# A helical minibinder against the strand face of a Ferrovibrio thioesterase

A phenylalanine on one strand of the Ferrovibrio thioesterase offered an aromatic platform in a site otherwise rich in charged and polar residues. The 68-residue starting minibinder laid its second helix across this platform and the neighboring strands, with further contacts from its first helix and loops.

Target sequence: MTFDPAAAGWKQRSGQGPFTREVGPIWVKREKDGADGSAYALLAEERHTNSRGVVHGGMLMTLADHVLGWMVWDAVDRVACATVSLNNQFIAAVKPGDFLEMRGRIVRQTRSLIFIHGAATVGDRTVLTAEGIWKVLGQG

Starting binder: SERAIRRGARRLFRDQAEALARDPAIGFTEDEKRAVRLAYAEIGEELGAILVRRARRIARDEDSPEVN

In silico complex, binder last:
Amino acid sequence: MTFDPAAAGWKQRSGQGPFTREVGPIWVKREKDGADGSAYALLAEERHTNSRGVVHGGMLMTLADHVLGWMVWDAVDRVACATVSLNNQFIAAVKPGDFLEMRGRIVRQTRSLIFIHGAATVGDRTVLTAEGIWKVLGQG
Amino acid sequence: SERAIRRGARRLFRDQAEALARDPAIGFTEDEKRAVRLAYAEIGEELGAILVRRARRIARDEDSPEVN
Repeated sequence: MTFDPAAAGWKQRSGQGPFTREVGPIWVKREKDGADGSAYALLAEERHTNSRGVVHGGMLMTLADHVLGWMVWDAVDRVACATVSLNNQFIAAVKPGDFLEMRGRIVRQTRSLIFIHGAATVGDRTVLTAEGIWKVLGQG
Repeated sequence: SERAIRRGARRLFRDQAEALARDPAIGFTEDEKRAVRLAYAEIGEELGAILVRRARRIARDEDSPEVN
């Protein structure tokens, strides 16, 4: 009785590299306009778990990095950026079978910096928050 | 208490913003320091709200205290 993201209107993100394919797939659904207007998702599986049988914190960090990074990349319209900081708060456990959805919001964008905050949920429970700072490298 | 949770979240992000603002290896400009402080203040409020909601669910036995 495995949840099927495709039947629920999610698509696999194209162009996922070898690492992403090993841990993914990462699903996407457009919900609104803008660089932060898509939701992303991971269907948690046994292969994602640590020795306690819950999803490894490193896997959650990997999801956050992909999701927030993609949103930043979309927001800067082909300008090179460098990651300054990416933090996570581990709020609640995630187990195999959970469908983990992650949404983000560009909190602030200046000429040189992009601040983004995201939260991952299983149903109505927030299981992780993440935030990052990217520095715009284009014209400077 | 819920007030303590919110205060803790605010302090966490305020302290992180100051650590980033002062980091000479990063070298933020004065405008960038201001942006870090403003962004992290907003994020700290949001984390506080999230943690309060989780604490309420745990108190109602609607969520597990287990973390990753």

All structures, and every verdict on whether a change strengthened, weakened or maintained binding, were computed rather than measured. Each trial changed binder residues in the running best.

## The central strands

Trial 1 made Q16R in the first helix, where glutamine had hydrogen-bonded to target N87. Predicted affinity increased, and the change was carried forward. The arginine formed a salt bridge with target E131, suggesting that a charge pair was worth more here than the neutral hydrogen bond.

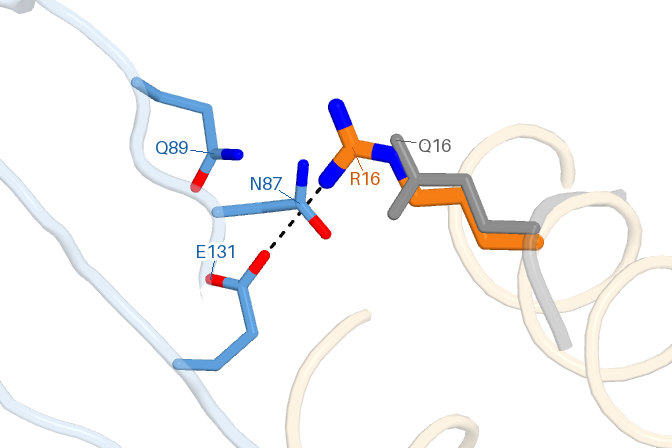
Q16R near target N87, Q89 and E131, with the old side chain gray, the new one orange and target residues blue. Each close-up shows one of several predicted models, with close polar atoms joined by dashes; a bond that most other predictions lack is treated as absent in the text.

Trial 2 introduced I43N in the second helix, whose isoleucine lay against target V107, H117 and E131. The calculation strongly disfavored it. Asparagine hydrogen-bonded to H117 but gave up the packing, and binder E32 and A39 also lost contacts. A small polar group probably could not replace the nonpolar bulk.

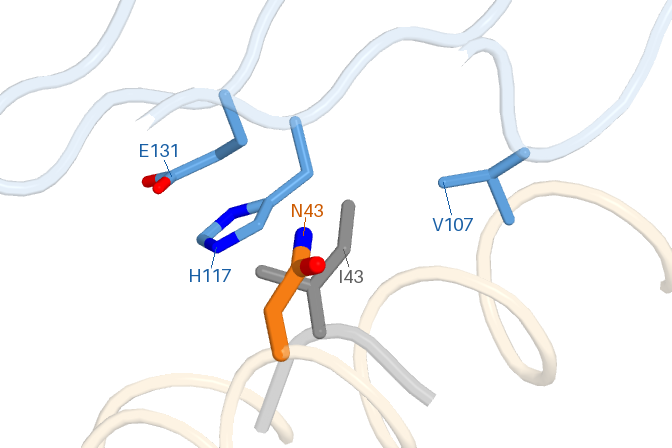
I43N with target V107, H117 and E131.

In trial 3, R16A removed the arginine paired with target E131. The variant was expected to be a weaker binder. Alanine made no lasting target contact, supporting the value of a long, positive side chain here.

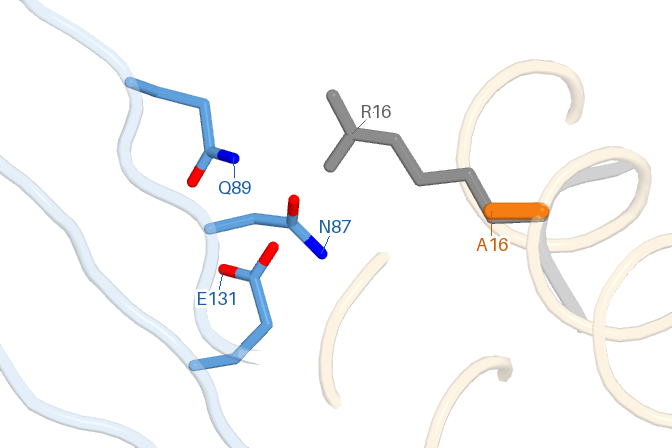
R16A beside target N87, Q89 and E131.

## The flanking loops

Trial 4 tested E32W, replacing a second-helix glutamate that hydrogen-bonded to target S112, touched L113 and paired with K135. Predicted affinity fell sharply. The variant could not be placed reliably, so a poor fit of the bulky ring at this largely polar edge was only a possibility.

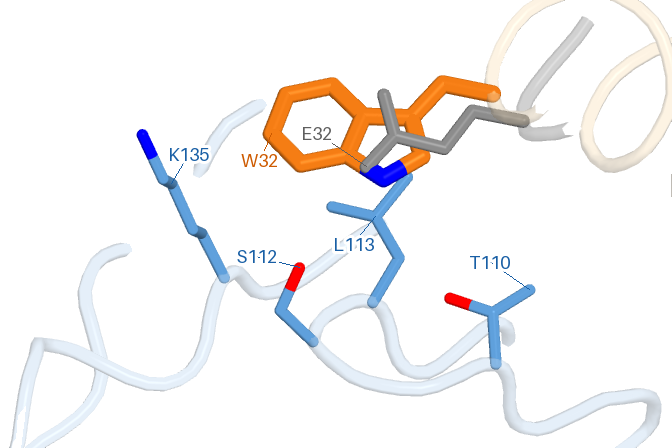
E32W with target T110, S112, L113 and K135.

Trial 5 made E66F in the binder's tail, where glutamate formed salt bridges with target R52 and K95 and a backbone hydrogen bond with A93. Predicted affinity was essentially unchanged, and the change was not kept. Phenylalanine only grazed A93, while binder V67 gained contact with target A92. The lost bridges may have contributed little, as is common for charges exposed to water.

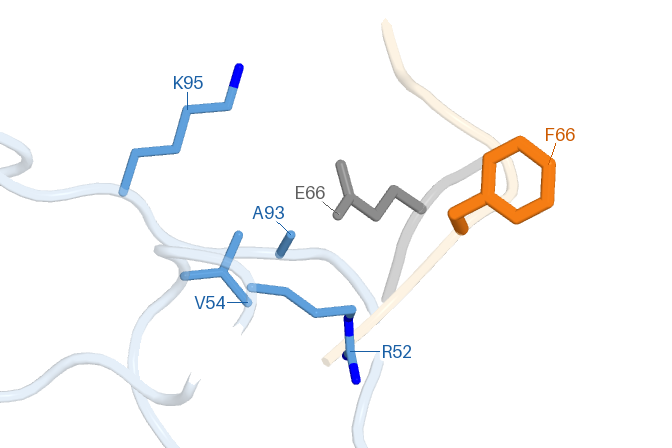
E66F near target R52, V54, A93 and K95.

## The helix faces and the tail

Trial 6 combined Y40M, E42F and I43L in the second helix. Y40 had rested on target F115 and I133, E42 had paired with target R105 and touched V107, and I43 had met target V107, H117 and E131. The set was disfavored by the calculation. M40 shifted to E131, F42 lay against R105 without a complementary charge, and L43 no longer reached V107. Any of these losses could have mattered.

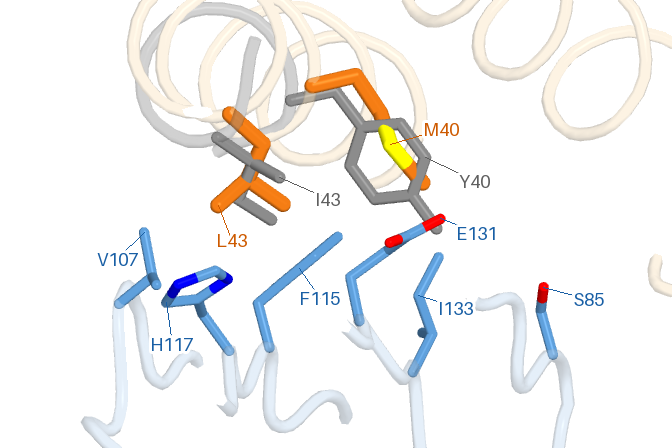
I43L and Y40M among target V107, F115, H117, E131 and I133.

Trial 7 brought together A39R, I50A and N68M. On the target, the alanine had touched F115, the isoleucine T126 and T129, and the tail asparagine had hydrogen-bonded to the V55 backbone. A much weaker binder was expected. No dependable bound arrangement emerged, leaving the cause unresolved.

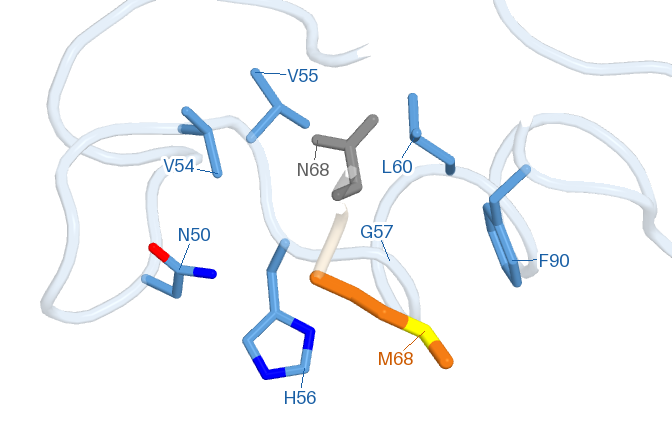
N68M near target V54, V55, G57, L60 and F90.

In trial 8, R16Y, E32M and V36L altered the residues that met target E131, the S112, L113 and K135 patch, and F115, respectively. Predicted affinity decreased greatly. The new side chains had no reliable placement. Removing charged partners of the target may have contributed, but no change was isolated.

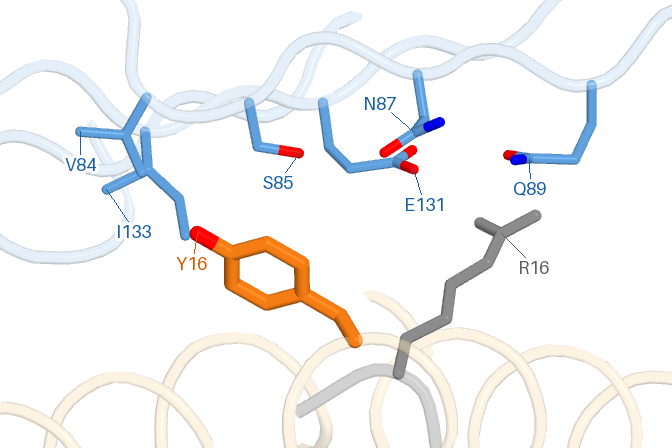
R16Y, with the variant laid onto the earlier design's pose, near target S85, N87, Q89 and E131.

Trial 9 made I43Y at the position facing target V107, H117 and E131. The calculation disfavored the change. Tyrosine reached further, hydrogen-bonding to target Q89, T129 and the A130 backbone, but binder E32, E42 and E46 each lost a contact. The larger ring probably gained its interactions at the expense of the helix's overall fit.

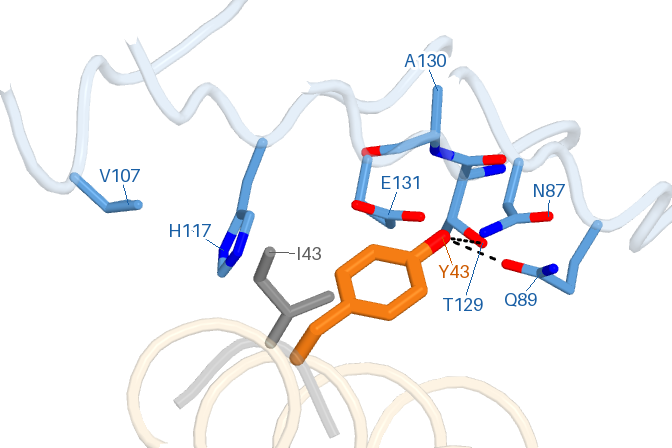
I43Y with target Q89, V107, H117, T129, A130 and E131.

Trial 10 reversed a tail charge with E66K, where glutamate had engaged target R52, K95 and A93. Predicted affinity held about level, and E66 stayed. Lysine merely brushed target A92 and A93. Together with E66F, this suggested that the position had little influence.

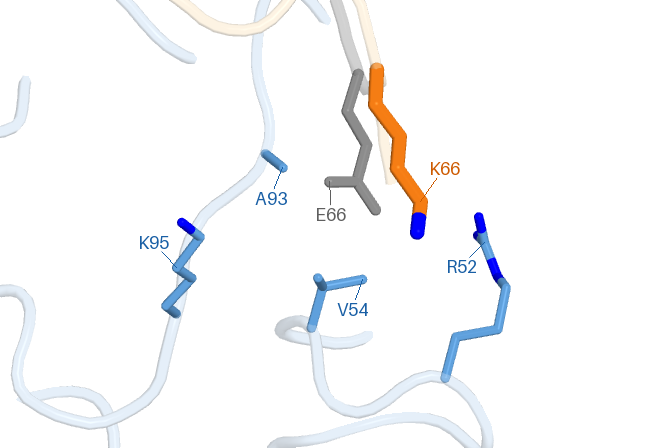
E66K near target R52, V54, A93 and K95.

Trial 11 combined F13R in the first helix, V36W in the second and D63E in the tail. The old residues had contacted target E131, F115 and R125, respectively, the last through a salt bridge. The variant was expected to bind far more weakly. R13 took over the E131 salt bridge from binder R16, W36 met target I133 instead of F115, and E63 touched R125 without bridging. Binder A35 also left F115, so the tryptophan may have pushed the helix away from that ring.

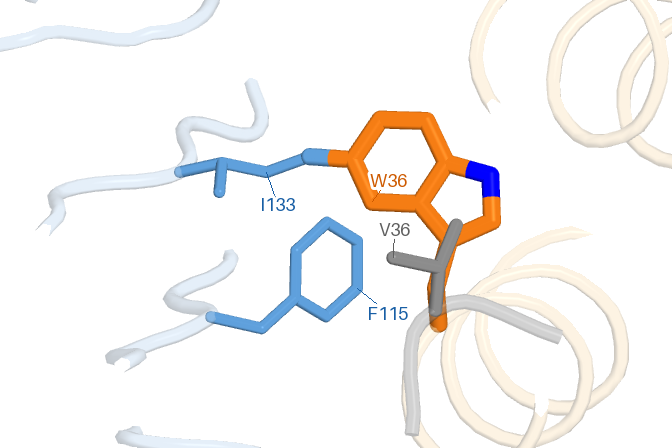
V36W with target F115 and I133.

In trial 12, I43T replaced the isoleucine lying on target V107, H117 and E131. Predicted affinity dropped steeply. Threonine retained only H117, to which it hydrogen-bonded, and binder E46 lost its own bond to that histidine. As with asparagine, a smaller polar residue apparently covered this patch poorly.

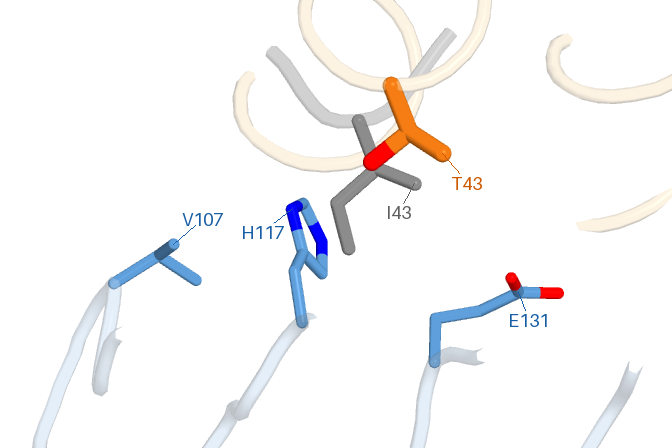
I43T beside target V107, H117 and E131.

Trial 13 made A35L and A39M, both at alanines against target F115, along with I50H over target T126 and T129. The calculation heavily disfavored the combination. Its bound geometry was uncertain, so crowding at F115 was plausible but unconfirmed.

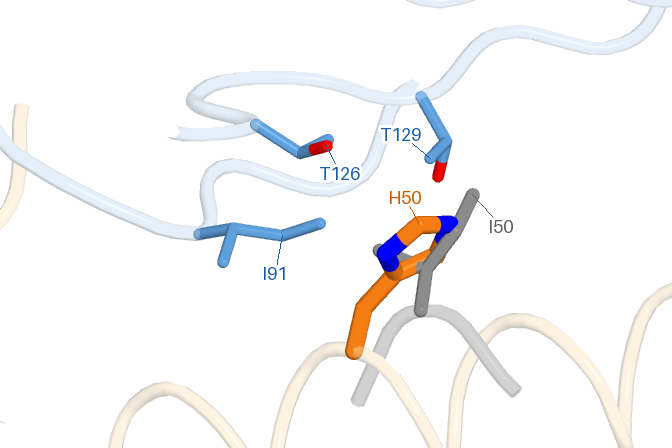
I50H near target I91, T126 and T129.

## The rim of the site

Trial 14 introduced D15E in the first helix and D61G and D63E in the tail. Only D63 had a steady target partner, R125, with which it formed a salt bridge. The variant was expected to be a stronger binder and became the running best. E15 and G61 made no steady contact, and E63 touched R125 without the bridge. Elsewhere, binder L20 reached target S85 and binder R53 hydrogen-bonded to the target D124 backbone. The benefit may have been indirect and could not be assigned to one change.

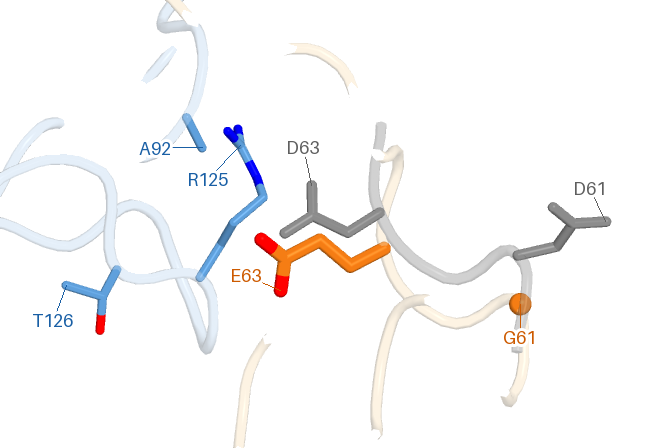
D63E and D61G with target A92, R125 and T126.

Trial 15 tested L20K, E32Q and E63D. The leucine had touched target S85, E32 had engaged target S112, L113 and K135, and E63 had lain against target R125. A large decrease in predicted affinity followed. K20 hydrogen-bonded to target S85 and N87, Q32 lost only the K135 bridge, and D63 stayed on R125. Binder Y40 also left target F115. The new hydrogen bonds perhaps failed to repay the cost of drawing lysine out of water, though the changes were not separated.

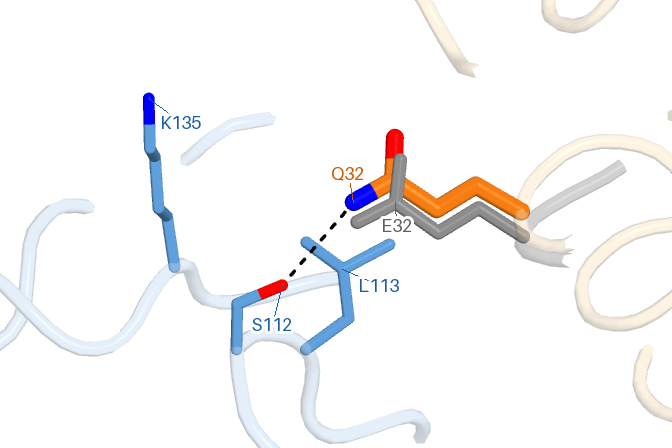
E32Q with target S112, L113 and K135.

Trial 16 made F13M, where the phenylalanine had leaned on target E131. The calculation favored it, and it was carried forward. Methionine kept that contact, while binder R16, L47 and R57 gained interactions with target N87, T129 and D124, respectively. A flexible side chain may have let the helices settle better. Binder E32 lost its bridge to target K135 and binder E66 its bridge to target K95, so neither appeared essential.

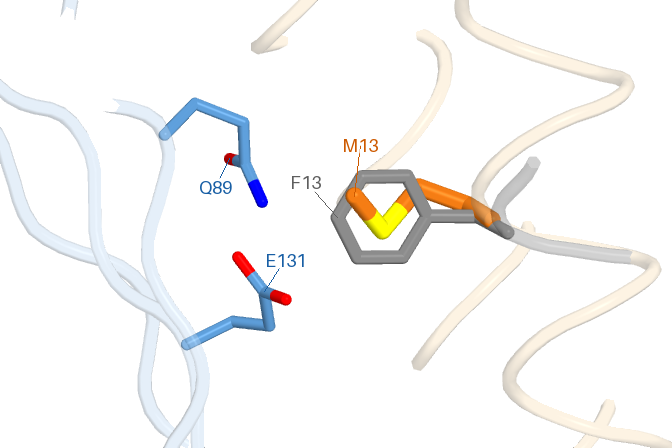
F13M beside target Q89 and E131.

## The surface around target R108 and F115

Trial 17 combined L20Y, A35L and L38F, at residues touching target S85, F115 and R108, respectively. Predicted affinity decreased. Y20 hydrogen-bonded to target S85 and N87, and L35 reached both R108 and F115, but F38 scarcely met R108 and binder A39 lost it. The added bulk seemed to rearrange the packing without improving it.

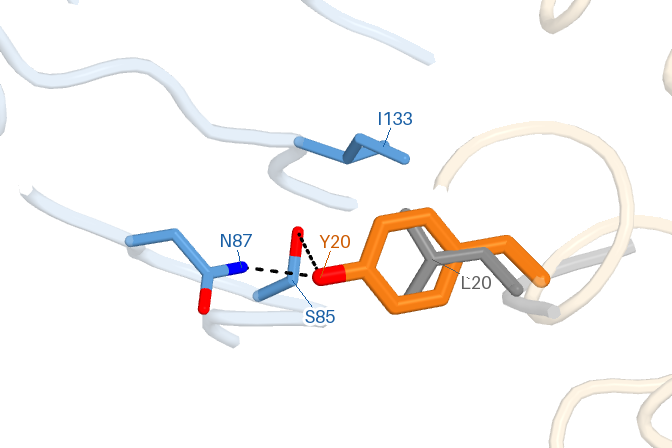
L20Y with target S85, N87 and I133.

Trial 18 made A39I, I50H and E63Q. On the target, the alanine had contacted R108 and F115, the isoleucine T126 and T129, and the glutamate R125. The result was expected to be a much weaker binder. All kept their partners, with I39 adding target V107 and H50 a hydrogen bond to T126. However, binder A35 and Y40 lost F115, and binder L38 lost R108. The larger residue at 39 may have propped its neighbors off the surface, although it was never changed alone.

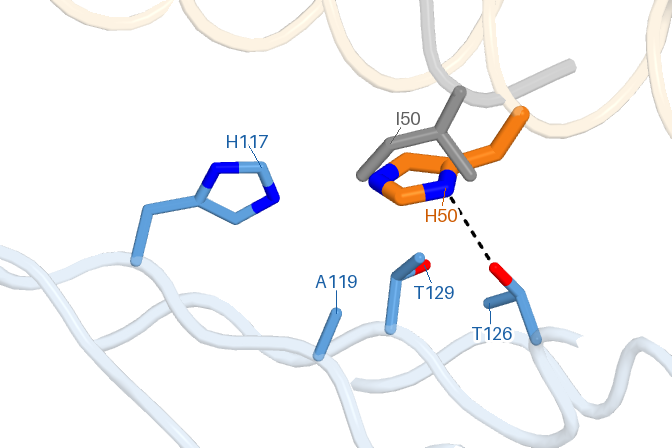
I50H among target H117, A119, T126 and T129.

## The whole interface

The best design came from trial 16 and carried F13M, D15E, Q16R, D61G and D63E. Its predicted affinity was far above that of the start, and its interface was modelled with confidence.

Best binder: SERAIRRGARRLMRERAEALARDPAIGFTEDEKRAVRLAYAEIGEELGAILVRRARRIARGEESPEVN

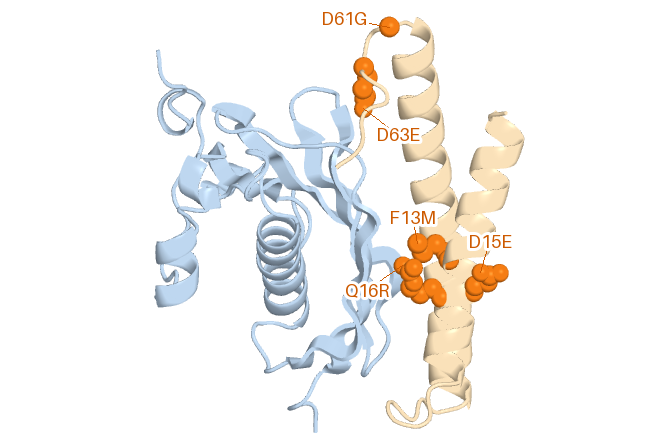
The final complex, with the target pale blue, the binder pale orange and side chains that differ from the start as orange spheres.

The predictions favored a closely seated second helix, with binder A35, V36, A39 and Y40 around target F115, and I50 over target T126 and T129. The clearest preference was for isoleucine at binder position 43, against target V107, H117 and E131. In the first helix, arginine at 16 for pairing with target E131 and flexible methionine at 13 were each favored on their own. Binder glutamates lined the polar margins, E32 at target S112 and E42 and E46 at target R105, whereas tail position 66 tolerated very different side chains.

The calculation disfavored small polar residues or tyrosine at 43, alanine at 16 and tryptophan at 32. Every variant that enlarged 35, 36 or 39 also fared worse, though always with other changes present. Extra hydrogen bonds were not favored when they came at the cost of the second helix's close fit.